# A helical minibinder against V-type ATP synthase subunit F

The target was subunit F of a V-type ATP synthase from unclassified Bacillota, possibly a single domain of the protein.

Target sequence: MHKIAVIGDEDSILGFRALGVSVFPVRSGKEAETALRSAARQGYAVIYITEGYAGEIIDAITEYGRKPLPVVLTIPDFRGNRGAAMEKIRRTVEKALGADILFGKEGNA

Starting binder sequence: MSKEEKKKELIEIKEFKIPAEIINLLINSAKLIITGIELKEAPEEEKKKIEKEHKRLKKIIAENAKKLGKLQEEVEKLLEELES

Structure prediction before any mutation:
């Protein structure tokens, strides 16, 4: 069973909750690390963490980067500048897809 | 459409429609990653099913990106109309 989790400030993850995705609201880096490790134990395959908390727990995220599961990805806080958030989302999806399907030119000739 | 209606539509697109489409894009991208993991681990008899889902998600993601592009074009059009 493969699941998606989103960890972050409640305001930043509201849209994911509304669309039925498992969310872990947190208020500190310590809570974010606990949520990350808990989600990993529960078998979540992809875990998004908002960048504000991701920066506070880089060591824990790096540990999971050495394993095939879970895939931990940083996403922007949606409370701030949406232009900067759009570019960071583009990079996140490009890593996930391994291709330039989003926002870019199509490969059709 | 009046100036006031155009301003309301602009707010609706920028504050609600675009953010919602971005969230959908992220959810579907995560699902695509999961199918890639499943393909590496799945027994042979299940691979065709997972490959079908992987292809389906690629199409949905392309549709998400196209809709996001159309919403951005709508924003540009409304901004031009409000300046005239």
């Amino acid at each position: 069973m493969h699941k998606i989790a989103v960890i972050g400030d409640e305001d930043s993850i509201l849209g994911f909750r509304a669309l039925g995705v498992s969310v872990f609201p947190v208020r500190s880096g310590k809570e974010a690390e606990t949520a990350l490790r808990s989600a990993a134990r529960q078998g979540y395959a992809v875990i998004y963490i908002t960048e504000g908390y991701a920066g506070e727990i880089i060591d824990a995220i790096t540990e999971y980067g050495r394993k095939p599961l879970p895939v931990v990805l940083t996403i922007p806080d949606f409370r701030g500048n949406r232009g900067a958030a759009m570019e960071k989302i583009r990079r996140t999806v490009e890593k996930a897809l391994g291709a330039d399907i989003l926002f870019g030119k199509e490969g059709n000739a | 459409m009046s100036k006031e209606e155009k301003k309301k539509e602009l707010i609706e697109i920028k504050e609600f429609k675009i953010p919602a489409e971005i969230i959908n894009l992220l959810i579907n991208s995560a699902k695509l990653i999961i199918t890639g993991i499943e393909l590496k681990e799945a027994p042979e008899e299940e691979k065709k099913k997972i490959e079908k889902e992987h292809k389906r998600l690629k199409k949905i993601i392309a549709e998400n990106a196209k809709k996001l592009g159309k919403l951005q074009e709508e924003v540009e059009k409304l901004l031009e109309e409000l300046e005239s």

The 84-residue minibinder lay against the target mainly through its first helix. Binder I22, I23, L26 and I27 covered a hydrophobic surface including target F16, L19, Y48 and F78, and the backbone of L26 hydrogen-bonded to Y48. Further along, binder A30, I33 and I34 met the target strands around I4 and V46, while E15 formed a salt bridge with target R82. From the second helix, I61 and L68 reached target L97 and M86.

All structures were computed, and each outcome reflects a score given to a predicted interface, not a measurement. Each trial was compared with the working design, the best one up to that point. Swaps always refer to binder residues.

## 1. Q72D

Q72D, in the second helix, improved the modelled interface. The glutamine had grazed target M86, whereas the aspartate grazed R90 in a shifted pose that also brought binder I18 against target S12 and F78. A negative charge may suit this arginine-bearing region, although no salt bridge appeared here. The swap entered the working design.

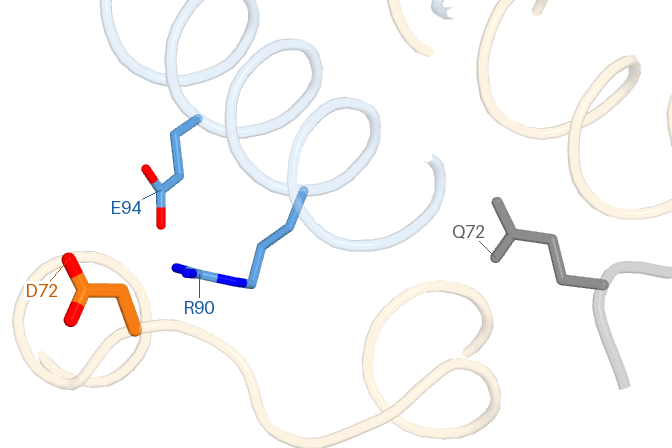
Q72D near target R90 and E94, with the old binder laid onto the new pose; in the close-ups the old side chain is gray, the new one orange and target residues blue. Throughout, dashed lines are the polar contacts of just the one model drawn; the description keeps to bonds found in a majority of the models.

## 2. L26A and L79E

The pair L26A and L79E was far inferior by the score, and no reliable pose emerged. Binder L26 had rested against target F16, Y48, I75 and I89, while L79 had no stable contact. Removing hydrophobic bulk at position 26 is a plausible cause, but the swaps were not tested separately.

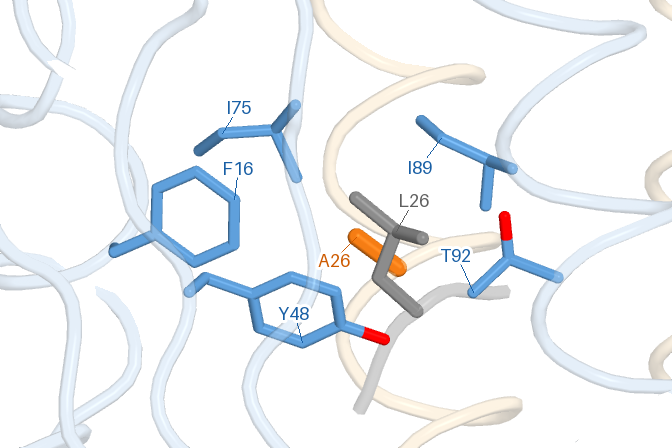
L26A with target F16, Y48, I75, I89 and T92.

## 3. L71N

L71N was strongly disfavored by the calculation, which could not place the binder confidently. This second-helix leucine had made no lasting contact with the target, so contacts do not explain the result. It may have supported the binder's own fold.

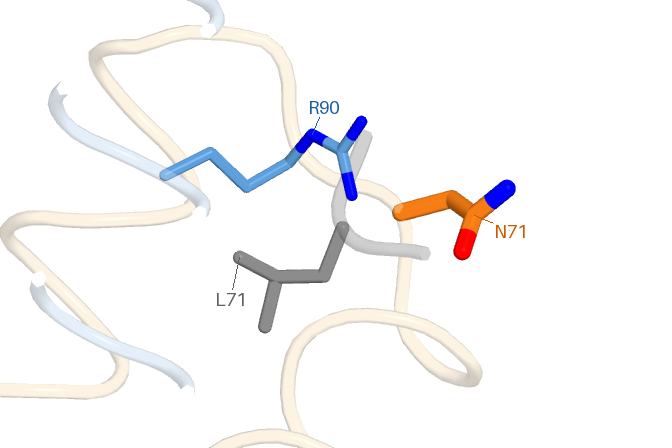
L71N near target R90, with the variant laid onto the earlier design's pose.

## 4. G69L and E76D

With G69L and E76D together, predicted binding was improved. Neither second-helix position had held a steady contact, and L69 still did not, but D76 formed a salt bridge with target R82. The pose shifted, bringing binder L25 against target I89 and V75 against R82, while I18 lost its contacts and I22 left M86. The new charge pair could have helped, as could leucine's greater helix propensity. Both swaps were carried forward, their shares unresolved.

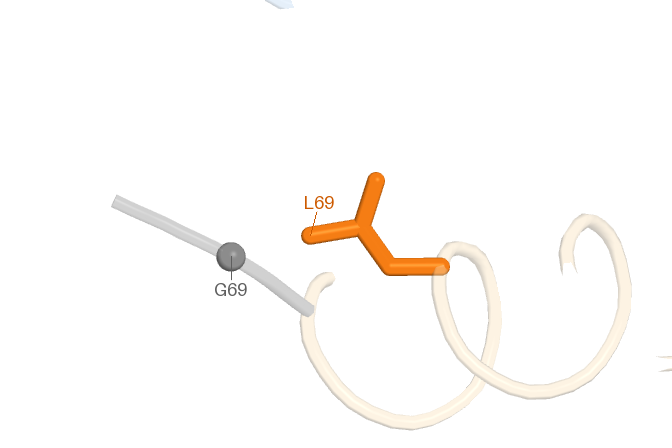
G69L, with the old binder laid onto the new pose and no target residue close enough to be drawn.

## 5. L26Y

L26Y left predicted binding essentially unchanged. The tyrosine preserved leucine's contacts with target F16, Y48, I75 and T92, reached P76 and I89, and added a hydrogen bond to T92. The site apparently had room for a ring, but the extra contacts brought no clear advantage, and leucine stayed.

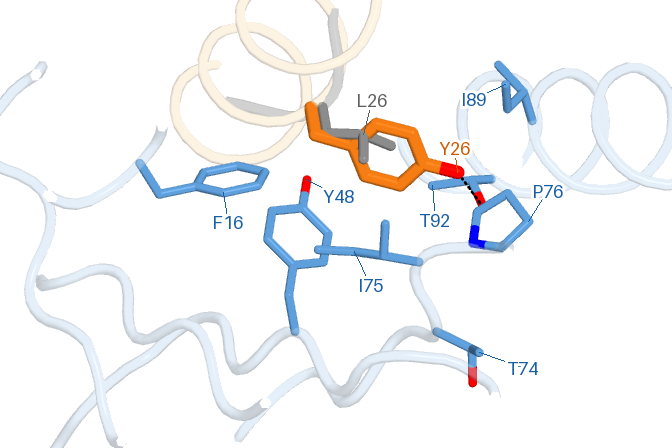
L26Y with target F16, Y48, T74, I75, P76, I89 and T92.

## 6. H54F

The modelled interface deteriorated sharply with H54F. The second-helix histidine had hydrogen-bonded to target D100 and leaned against F103, whereas phenylalanine kept no steady contact. Binder I37 also lost target L69, amid other gains and losses. A ring without a polar group probably could not replace histidine beside the aspartate.

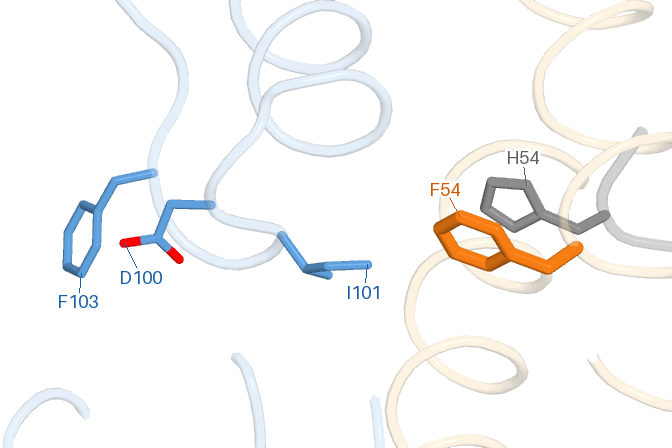
H54F with target D100, I101 and F103.

## 7. I34L

I34L was inferior by the score. Both isomers touched target I4 and V46, but leucine met K3 where isoleucine had met H2. Since their size and hydrophobicity are similar, the position of the branch may matter against these strands.

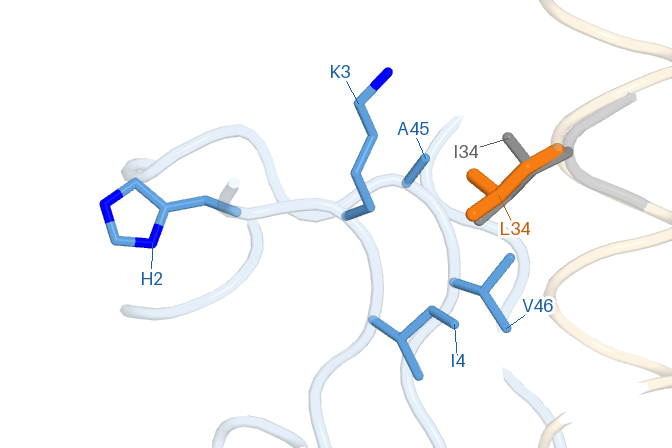
I34L with target H2, K3, I4, A45 and V46.

## 8. K58A

K58A reduced predicted binding. The lysine had lain against target L97 and formed a salt bridge with D100, while alanine only brushed L97. The salt bridge from binder D76 to target R82 also disappeared. Lysine likely suited this spot by combining a hydrocarbon stem with a charged tip.

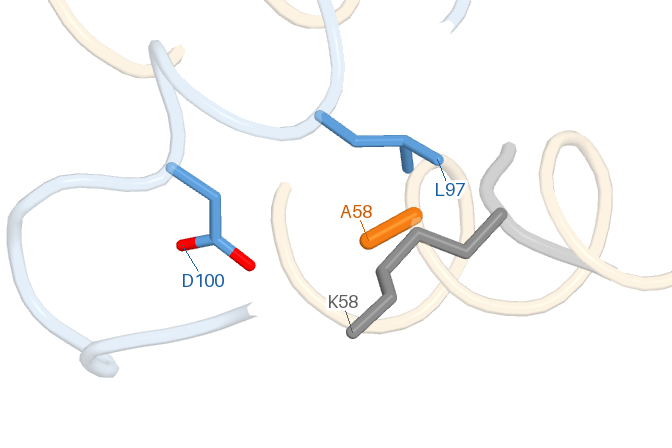
K58A with target L97 and D100.

## 9. A30L

For A30L, the score was far inferior and the pose uncertain. The alanine had nestled against target I4, V46 and Y48. A leucine probably needed more space than the first helix left above these strands.

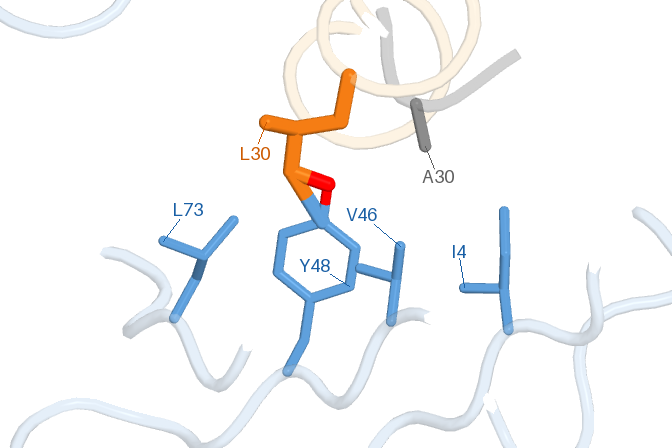
A30L with target I4, V46, Y48 and L73.

## 10. D72L

The calculation strongly disfavored D72L. In the working design, D72 by now formed a salt bridge with target R82 and touched M86, and leucine retained only the M86 contact. Together with the earlier gain over glutamine, this suggests that the negative charge mattered.

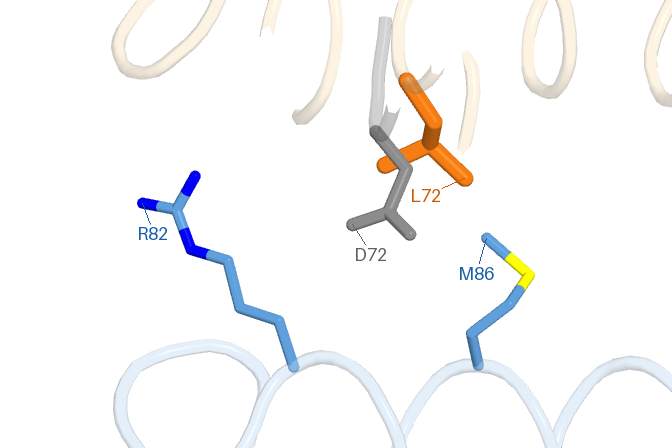
D72L with target R82 and M86.

## 11. A30P and D76Q

Combining A30P with D76Q greatly reduced predicted binding and left no dependable pose. Proline could have distorted the first helix where A30 met target I4, V46 and Y48, while glutamine removed the charge that had paired with target R82. Either or both may have been responsible.

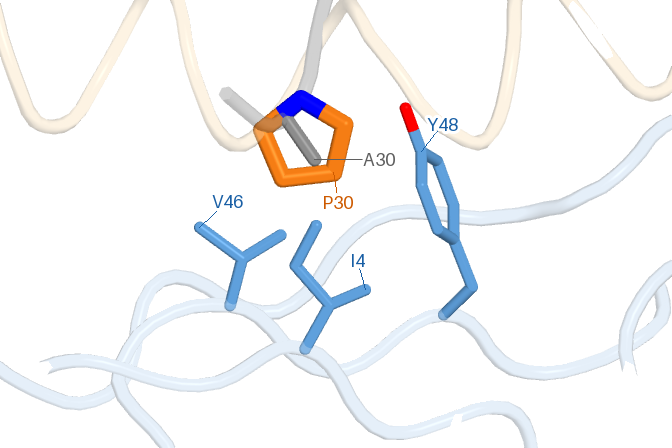
A30P with target I4, V46 and Y48, the variant laid onto the earlier design's pose.

## 12. S29G and L68Q

S29G with L68Q made the modelled interface deteriorate. Serine had lightly touched target Y48, V93 and A96, and glycine kept only the touch on Y48. Glutamine lost leucine's contact with target M86. The pose shifted, and binder D72 lost its salt bridge with target R82. A more flexible helix and poorer hydrophobic cover are both possible explanations.

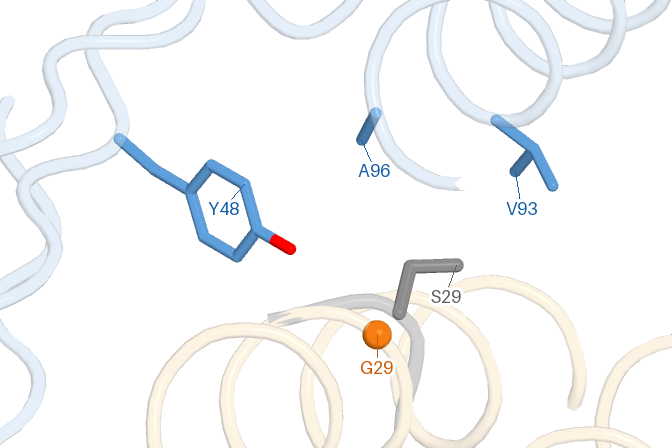
S29G with target Y48, V93 and A96.

## 13. I34F

I34F proved far inferior by the score. Phenylalanine kept target H2, I4 and V46 and added K3 and A45, while binder I22 lost target I89. Touching more residues did not mean a better fit. As with leucine, a side chain shaped differently from isoleucine seems to have sat poorly on the strands.

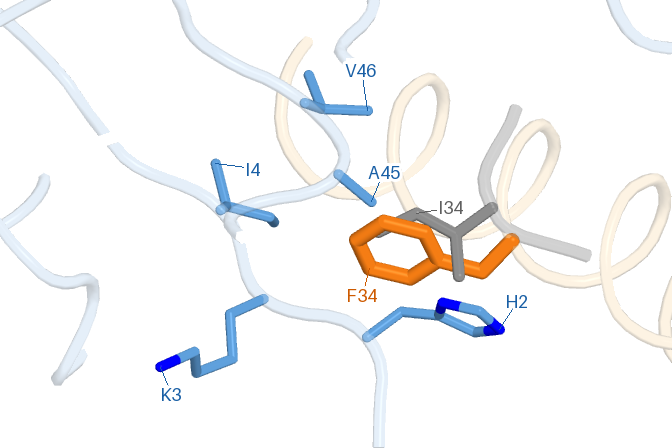
I34F with target H2, K3, I4, A45 and V46.

## 14. S29I

S29I was favored by the calculation. Serine's glancing contacts gave way to isoleucine packing against target V93, and binder I61 settled against target L97. Binder K14 moved close to the like-charged target R82, while I22 and L25 left I89 and A30 left Y48. Better hydrophobic cover of the target helix plausibly outweighed these costs. The swap joined the working design.

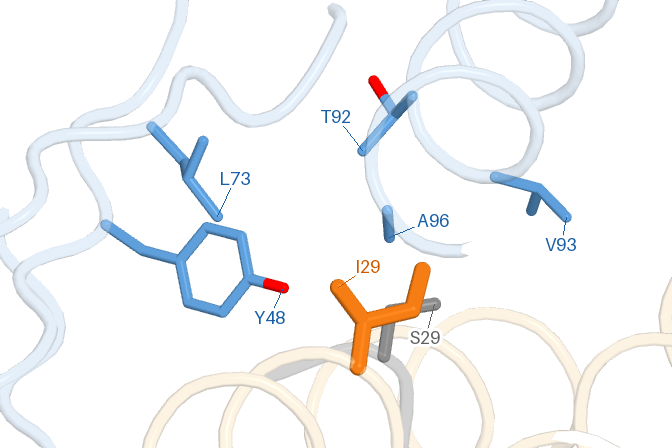
S29I with target Y48, L73, T92, V93 and A96.

## 15. V75A

Predicted binding was about the same after V75A. The valine no longer had a stable target contact, and alanine merely skimmed target R82. Neighboring contacts were both gained and lost, consistent with a tolerant position at the interface edge. Valine was retained.

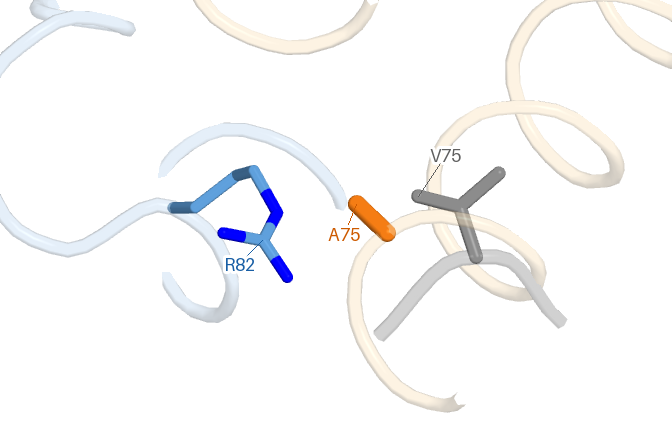
V75A with target R82.

## 16. K14E

K14E made no appreciable difference to the score. The lysine had lain against target R82 despite their matching charges, but the glutamate only grazed the arginine and formed no salt bridge. Removing the apparent repulsion may have been offset by lost packing. Lysine remained.

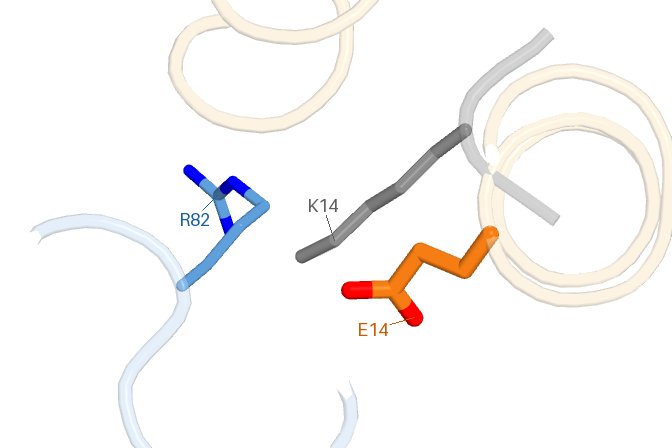
K14E with target R82.

## 17. L32H

With L32H, the modelled interface held level. Leucine had touched target A96, whereas histidine touched the adjacent L97, and binder I22 regained target I89. This position seemed able to accommodate a more polar ring, but the swap was not adopted.

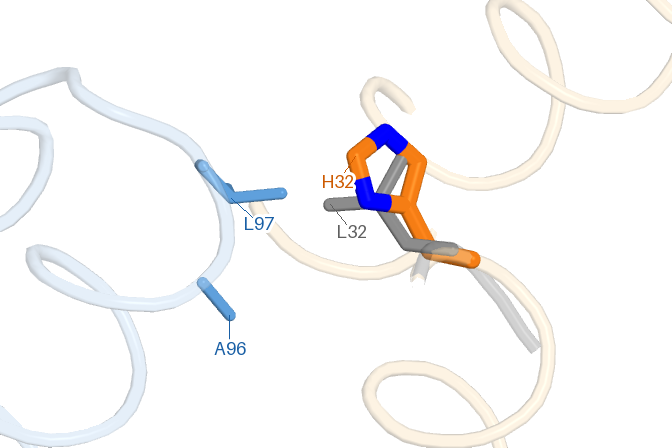
L32H with target A96 and L97.

## 18. L26N

L26N was disfavored by the calculation. Asparagine retained target F16 and Y48, including the backbone hydrogen bond, but lost I75, and binder I29 came away from target V93. New hydrogen bonds from binder E41 and K58 did not make up the difference. A short polar side chain probably filled this hydrophobic site less well than leucine or tyrosine.

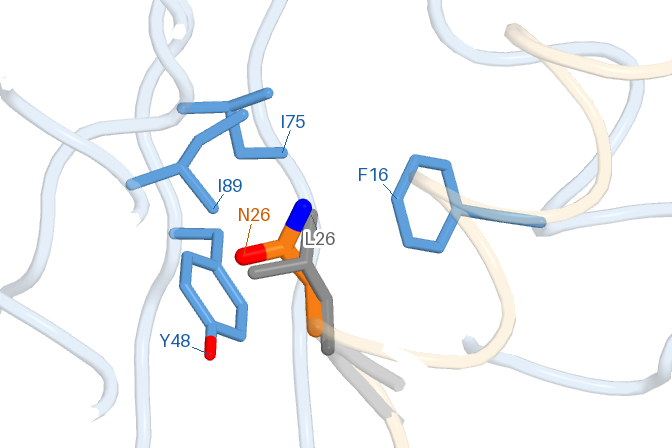
L26N with target F16, Y48, I75 and I89.

## 19. I22L and L26P

Together, I22L and L26P reduced predicted binding. Binder L22 kept target F78 but lost M86, while P26 kept F16 and Y48 but lost I75. Binder I29 again left target V93. The resemblance to L26N suggests an underfilled site, perhaps with added helix strain, though I22L may also have contributed.

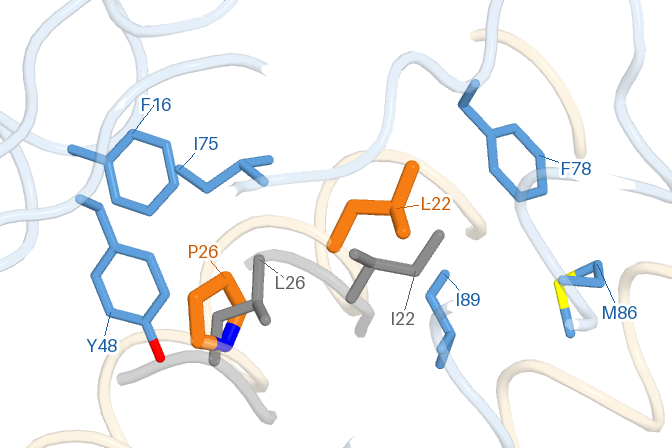
L26P and I22L with target F16, Y48, I75, F78, M86 and I89.

## The final design and what the predictions favor

The best design came from trial 14 and carried S29I, G69L, Q72D and E76D. It was far superior to the start by the score, with a confidently predicted interface.

Final binder sequence: MSKEEKKKELIEIKEFKIPAEIINLLINIAKLIITGIELKEAPEEEKKKIEKEHKRLKKIIAENAKKLLKLDEEVDKLLEELES

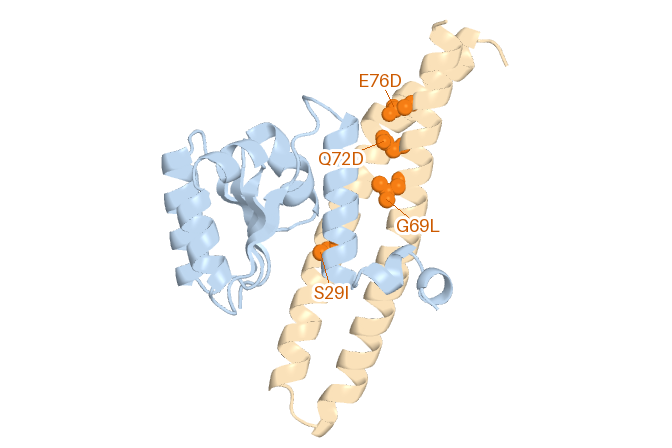
The whole final complex, with the target pale blue, the binder pale orange and side chains that differ from the start as orange spheres.

The predictions favor a first helix whose hydrophobic face matches the target's contours. Binder position 26 called for a bulky side chain, leucine or tyrosine, against target F16, Y48 and I75, flanked by I22, I23 and I27. Isoleucine was preferred to serine at 29, against target V93. Over target I4 and V46, position 30 favored a small alanine, and position 34 favored isoleucine over leucine or phenylalanine.

On the second helix, the calculation favored aspartate at 72, paired with target R82, beside L68 and L69 on target M86. It also favored histidine at 54 and lysine at 58, although their polar contacts with target D100, like the salt bridge from binder D76, were not evident in the final model.

Binder positions 14, 32 and 75 tolerated the substitutions tried. The changes to avoid, by these predictions, are added bulk at 30 or 34, a short polar residue at 26, loss of the polar groups at 54, 58 or 72, and asparagine in place of L71, a residue that mattered without steadily touching the target.